User: The target is an EthD domain-containing protein from leotiomyceta.

Target sequence: MATLLTLLYPIPAAGAATFDVDYYLNKHIPLARDAWSKYGLTKWSVVKLSPDTGYALQTIMFWDSPQSLGKAMQEAGAEVMGDLKNFSTEKPVVIQGVIAAGNMD

Starting nanobody, numbered sequentially along its chain: QVQLVEYGGGSVQAGGYLRLSCVASGSISSLYGMGWYRQAPGKERELVASIFFGILEYYADSVKGRFTISRDNAKNTVYLQMNSLKPEDTAVYYCAAWELGSPTASYWGQGTQVTVSS

Model: All structures here are predicted, and the binding outcomes are computed from them rather than measured.

User: Is the binder's Ser50→Asn mutant predicted to strengthen or weaken binding?

Model: It is predicted to weaken it. Ser50, in the binder's CDR2 loop, hydrogen-bonds to target Gln74, whereas asparagine only grazes that residue. Although an amide can also form hydrogen bonds, the longer side chain probably has unsuitable geometry here. The starting design remains the baseline.

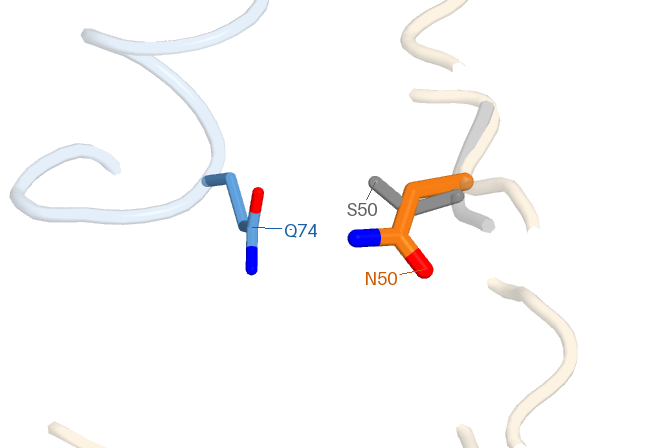
Binder Ser50→Asn beside target Gln74, with the old side chain gray, the new one orange and the target blue. These views use one predicted model apiece and draw its polar contacts as dashes; the description keeps to bonds found in a majority of the models.

User: Does Tyr58→Asn + Ser102→Gly impair binding?

Model: Yes, predicted binding is severely impaired. In the baseline, CDR2's Tyr58 rests against target Gly70, Lys71 and Gln74, while CDR3's Ser102 only skims target Ala78 and Gly82. The mutant cannot be placed reliably on the target. Losing the broad aromatic contact is a plausible cause, but the pair does not separate the two effects.

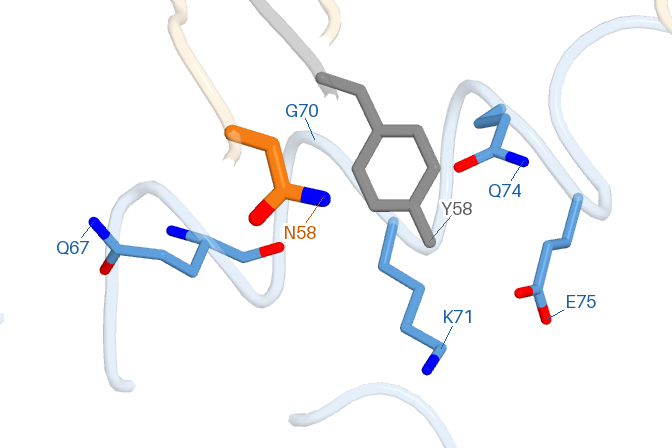
Binder Tyr58→Asn near target Gly70, Lys71 and Gln74.

User: Hypothetically, would Ser50→Arg make binding worse or better?

Model: Much worse, by prediction. The small serine that bonds to target Gln74 gives way to a long, positively charged side chain, and no dependable complex emerges. Together with the asparagine result, this suggests limited room at binder position 50.

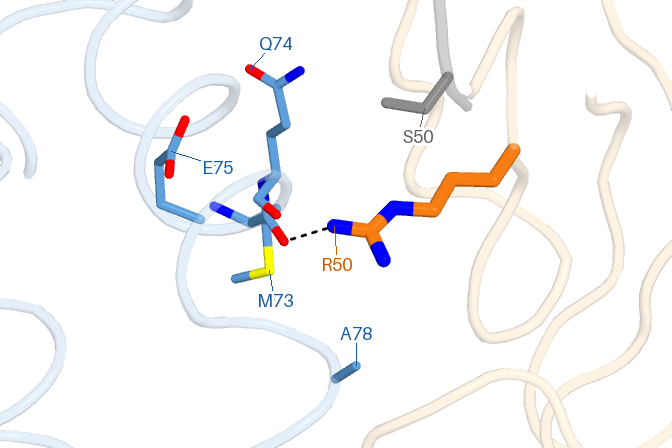
Binder Ser50→Arg near target Met73, Gln74, Glu75 and Ala78.

User: How would Ser29→Lys + Phe53→Tyr change engagement with the target?

Model: It greatly weakens predicted engagement. Ser29 in CDR1 has a backbone hydrogen bond with target Lys91, and Phe53 in CDR2 nestles against target Met73, Met81 and Val94. The mutant's placement is uncertain. A tyrosine hydroxyl could be costly to bury in that hydrophobic patch, though the lysine may also contribute.

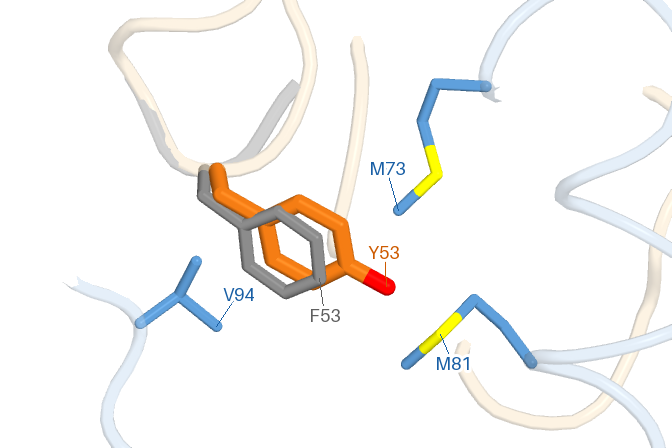
Binder Phe53→Tyr, overlaid on the baseline pose, with target Met73, Met81 and Val94.

User: Is Ile55→Ser predicted to strengthen or weaken binding?

Model: It is predicted to strengthen it, and joins the baseline. Ile55 in CDR2 only brushes target Val94 and Gln96, and serine brushes just Gln96, so its own contacts explain little.

Elsewhere, binder Ser30 gains contact with target Lys91 as binder Ser29 loses its backbone bond there. Binder Phe53 trades target Met81 for Leu5, and binder Leu56 trades target Gln96 for Pro66. A smaller, polar residue may let the loop settle differently.

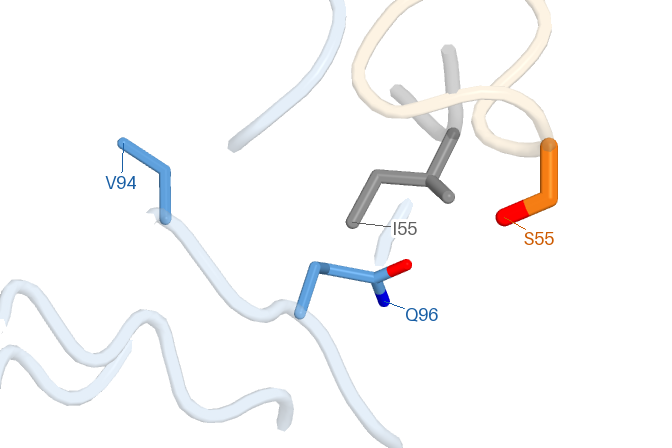
Binder Ile55→Ser beside target Val94 and Gln96.

User: Does Tyr32→Asn impair binding?

Model: Yes, modelled binding falls sharply. Tyr32 in CDR1 lies against target Met73 and Met81 and hydrogen-bonds to the backbone of target Ala78. The mutant has no convincing bound arrangement. Asparagine is probably too short and polar to cover the methionines while reaching that backbone.

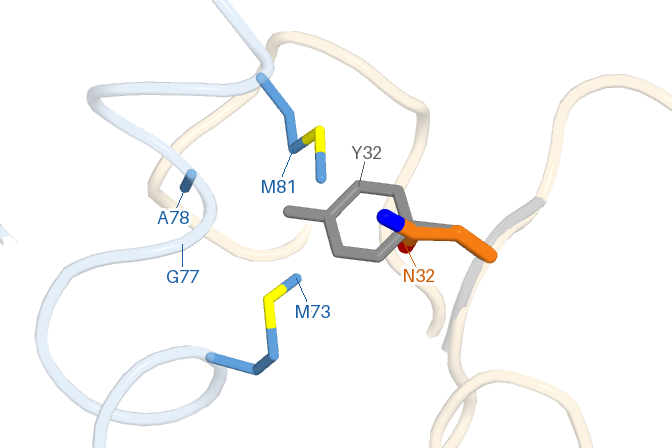
Binder Tyr32→Asn, overlaid on the baseline pose, with target Met73, Ala78 and Met81.

User: Would Ser50→Asp + Tyr58→Arg make binding worse or better?

Model: Far worse, in the prediction. Both original residues meet target Gln74, Ser50 through a hydrogen bond and Tyr58 through packing. With charges at both positions, the binder has no trustworthy placement, and either replacement could be responsible.

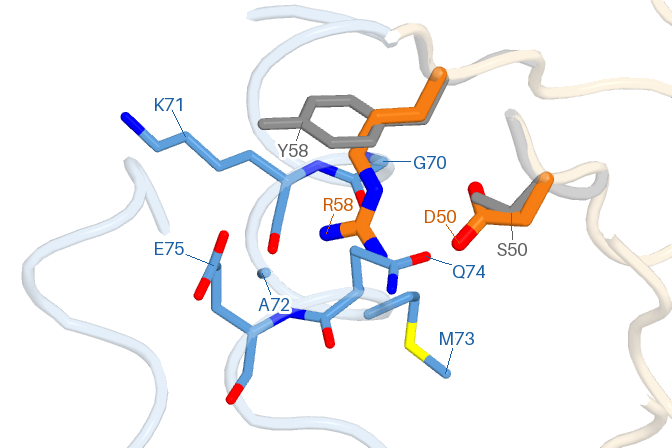
Binder Ser50→Asp + Tyr58→Arg, overlaid on the baseline pose, with target Gly70 through Glu75.

User: How would Phe52→Ile + Leu100→Gln change engagement?

Model: It is expected to weaken engagement greatly. Phe52 in CDR2 presses against target Met73 and Gln74, and Leu100 in CDR3 against target Lys91. The new contacts cannot be assigned with confidence. Exchanging a flat ring for a branched chain may spoil the fit, as may making position 100 polar.

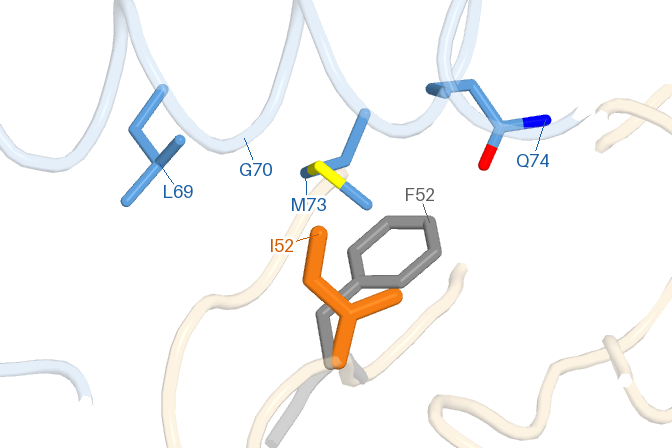
Binder Phe52→Ile, overlaid on the baseline pose, with target Leu69, Gly70, Met73 and Gln74.

User: Is Thr104→Ala predicted to strengthen or weaken binding?

Model: Neither; predicted binding stays about the same. Both threonine and alanine at this CDR3 position make only glancing contact with target Ala78, so the hydroxyl appears to add little. The baseline keeps Thr104.

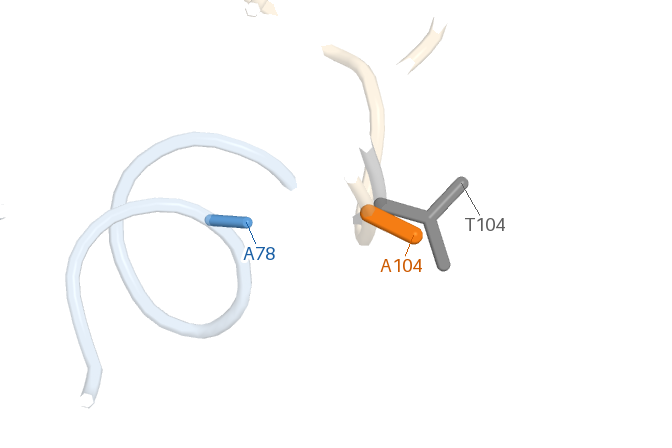
Binder Thr104→Ala beside target Ala78.

User: Does Tyr32→Pro impair binding?

Model: Yes, predicted binding is badly impaired. Proline touches target Ala78 but lacks tyrosine's hydrogen bond there and its packing against target Met73 and Met81. The binder shifts, its Phe53 and Leu56 rearrange their contacts, and its Ser50 loses the bond to target Gln74. As with asparagine, the missing ring and hydroxyl probably matter, and proline may also distort the loop.

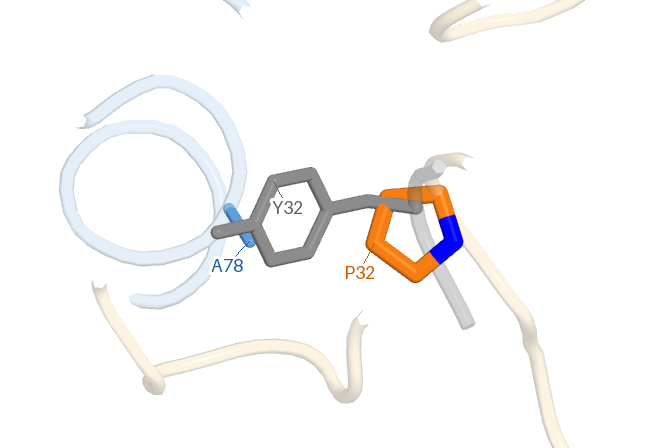
Binder Tyr32→Pro beside target Ala78, with the baseline binder overlaid on the new pose.

User: Hypothetically, would Phe52→Leu make binding worse or better?

Model: Much worse, as modelled. Leucine keeps the position hydrophobic, yet no reliable complex is predicted. Since this replacement comes alone, it suggests that target Met73 and Gln74 favor the size and flat face of the ring.

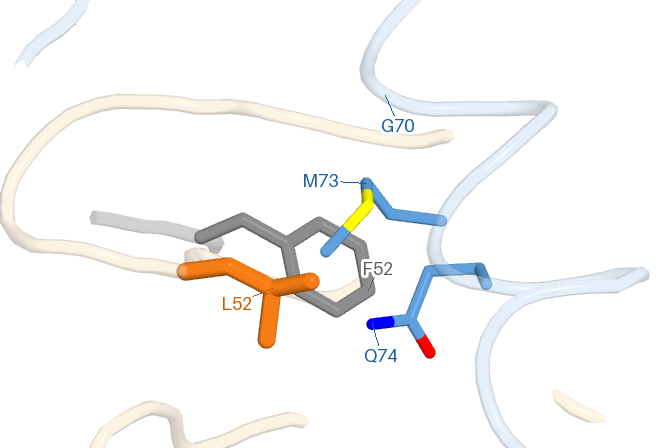
Binder Phe52→Leu near target Gly70, Met73 and Gln74.

User: How would Leu56→Met + Leu100→Met change engagement?

Model: It strengthens predicted engagement, and both replacements enter the baseline. In CDR2, Leu56 contacts target Pro66, Leu69 and Gly70, whereas Met56 keeps Leu69 and reaches Leu5, Met73 and Gln96. In CDR3, Met100 retains target Lys91 and adds Leu84.

Binder Ser29 regains its backbone bond to target Lys91, and binder Phe53 returns from target Leu5 to Met81, while binder Ser30 and Trp98 lose their packing against target Lys91 and Gln74, respectively. Flexible methionines may reach hydrophobic surface more easily, but neither can be credited alone.

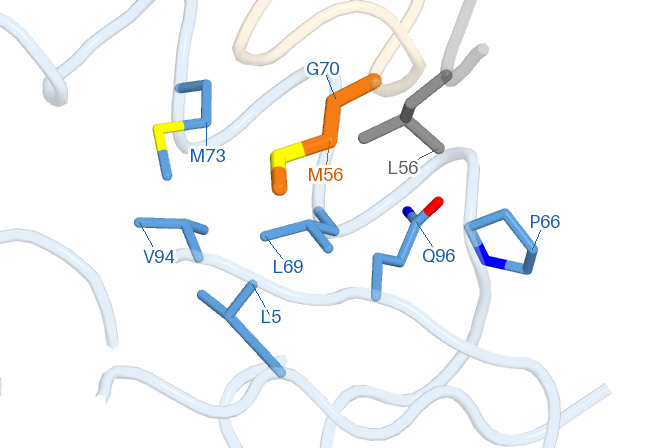
Binder Leu56→Met near target Leu5, Pro66, Leu69, Met73 and Gln96.

User: Is Phe52→Leu + Tyr58→Phe predicted to strengthen or weaken binding?

Model: It is predicted to weaken it greatly. Binder Leu52 keeps target Met73 but loses Gln74, while binder Phe58 keeps target Lys71 and Gln74 but loses Gly70. The binder's framework Tyr37 also loses its hydrogen bond to target Gln74. Phe52→Leu is damaging alone in the earlier baseline, so the cost of removing Tyr58's hydroxyl remains unclear.

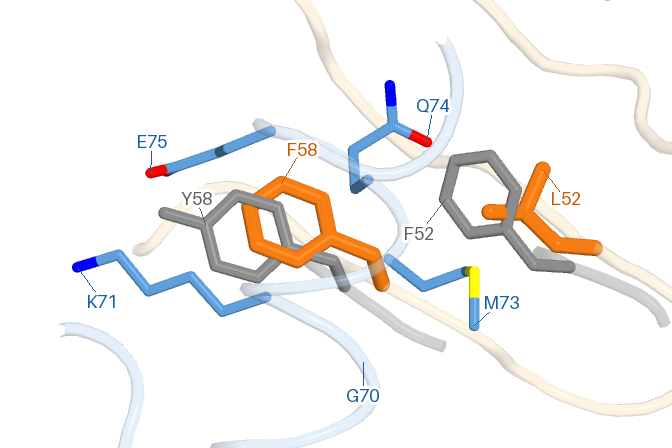
Binder Phe52→Leu + Tyr58→Phe near target Gly70, Lys71, Met73 and Gln74.

User: Does Tyr58→Arg on its own impair binding?

Model: Yes, computed binding drops steeply. Tyrosine's packing along the target helix at Gly70, Lys71 and Gln74 gives way to an uncertain pose. Arginine may fit that surface poorly, and its positive charge could be repelled by target Lys71.

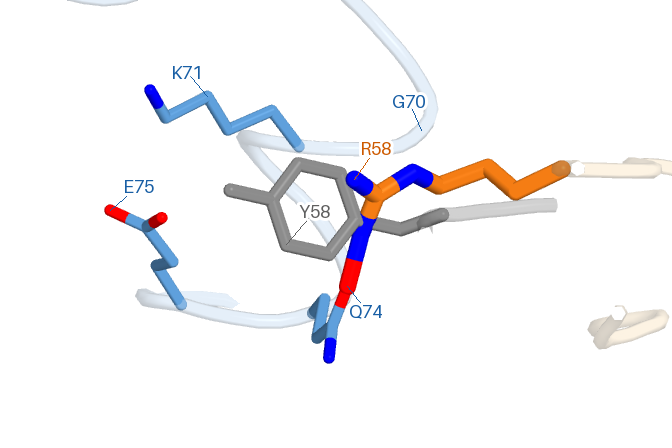
Binder Tyr58→Arg near target Gly70, Lys71, Gln74 and Glu75.

User: Would Met56→Ile make binding worse or better?

Model: Better, according to the prediction, so the baseline takes Ile56. Isoleucine gives up target Leu5 but keeps Leu69, Met73 and Gln96, and neighboring binder Ser55 gains a backbone hydrogen bond to target Gln96. The compact, less flexible side chain may hold the loop in a position that allows this bond.

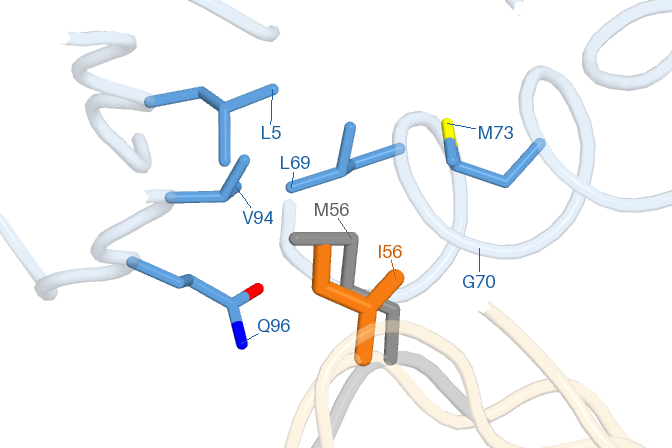
Binder Met56→Ile near target Leu5, Leu69, Met73 and Gln96.

User: How would Pro103→Ser change engagement?

Model: It leaves predicted engagement essentially unchanged. Pro103 in CDR3 only skirts target Ala78 and Gly82, and serine adds an equally faint contact with target Glu79. The position seems peripheral, and the baseline keeps proline.

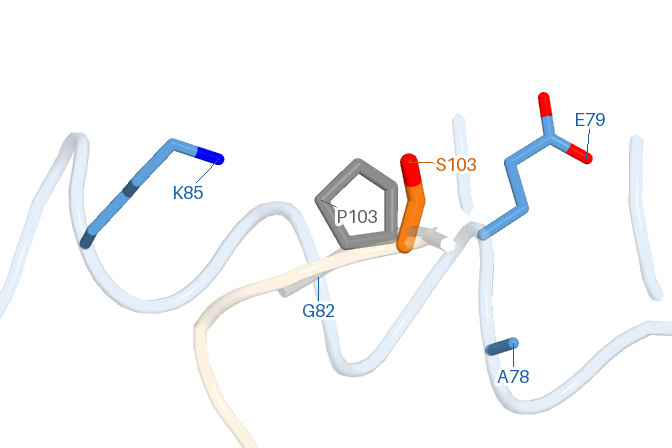
Binder Pro103→Ser near target Ala78, Glu79, Gly82 and Lys85.

User: Is Ser50→Asp on its own predicted to strengthen or weaken binding?

Model: It is predicted to weaken it severely. Serine hydrogen-bonds to target Gln74, whereas the aspartate mutant finds no well-defined placement. Aspartate is close to asparagine in size, so the cost of burying a charge may add to an already awkward fit.

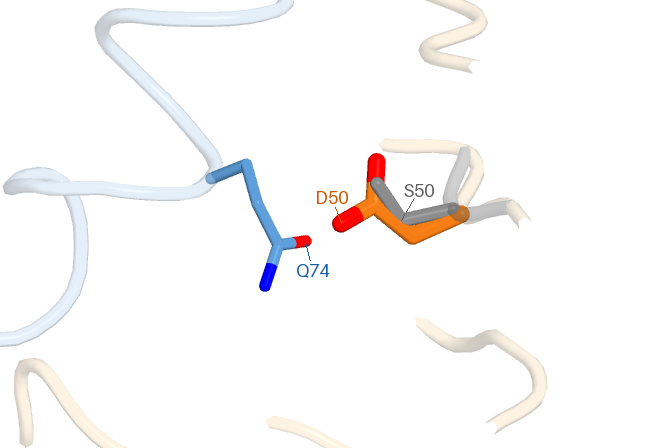
Binder Ser50→Asp, overlaid on the baseline pose, with target Gln74.

User: Does Tyr58→Asp impair binding?

Model: Yes, predicted binding is impaired, and Tyr58 stays. Aspartate still meets target Gly70 and Gln74 but loses Lys71, and binder Ser55 loses its backbone bond to target Gln96. The setback is milder than with arginine, perhaps because negative charge is better tolerated near target Lys71, although no salt bridge appears.

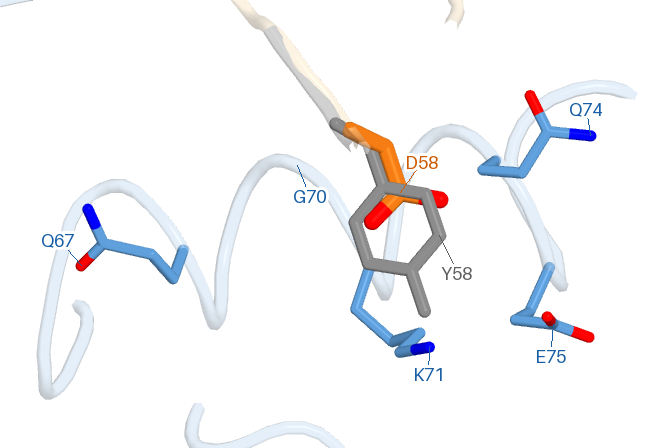
Binder Tyr58→Asp near target Gly70, Lys71 and Gln74.

User: Which design comes out best overall?

Model: The one carrying Ile55→Ser + Leu56→Ile + Leu100→Met relative to the start. Its predicted binding is far better than the starting nanobody's, and its interface is modelled with confidence.

Final sequence: QVQLVEYGGGSVQAGGYLRLSCVASGSISSLYGMGWYRQAPGKERELVASIFFGSIEYYADSVKGRFTISRDNAKNTVYLQMNSLKPEDTAVYYCAAWEMGSPTASYWGQGTQVTVSS

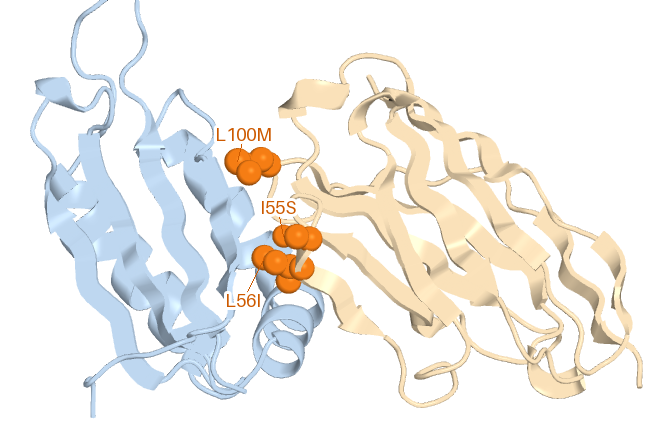
The final complex, with the target pale blue, the binder pale orange, and binder Ser55, Ile56 and Met100 as orange spheres.

User: What does this target want from a binder?

Model: The predictions favor a close fit around target Gln74, with hydrogen bonds from binder Tyr37 and a small, neutral Ser50, and packing from binder Leu47, Phe52, Tyr58 and Trp98. They also favor aromatic cover of the nearby hydrophobic patch: binder Phe53 spans target Met73, Met81 and Val94, while binder Tyr32 meets target Met81 and bonds to the Ala78 backbone.

Around this core, the preferred binder has a small serine at 55, isoleucine at 56 against target Leu69, Met73 and Gln96, and methionine at 100 against target Leu84 and Lys91, though that methionine's separate contribution is unknown. Backbone hydrogen bonds link binder Ser29, Ser55 and Gly101 to target Lys91, Gln96 and Met81, respectively.

Binder positions 103 and 104 tolerate the small replacements tried. The predictions argue against larger or charged side chains at binder position 50, and against giving up the aromatic rings at 32, 52 and 58.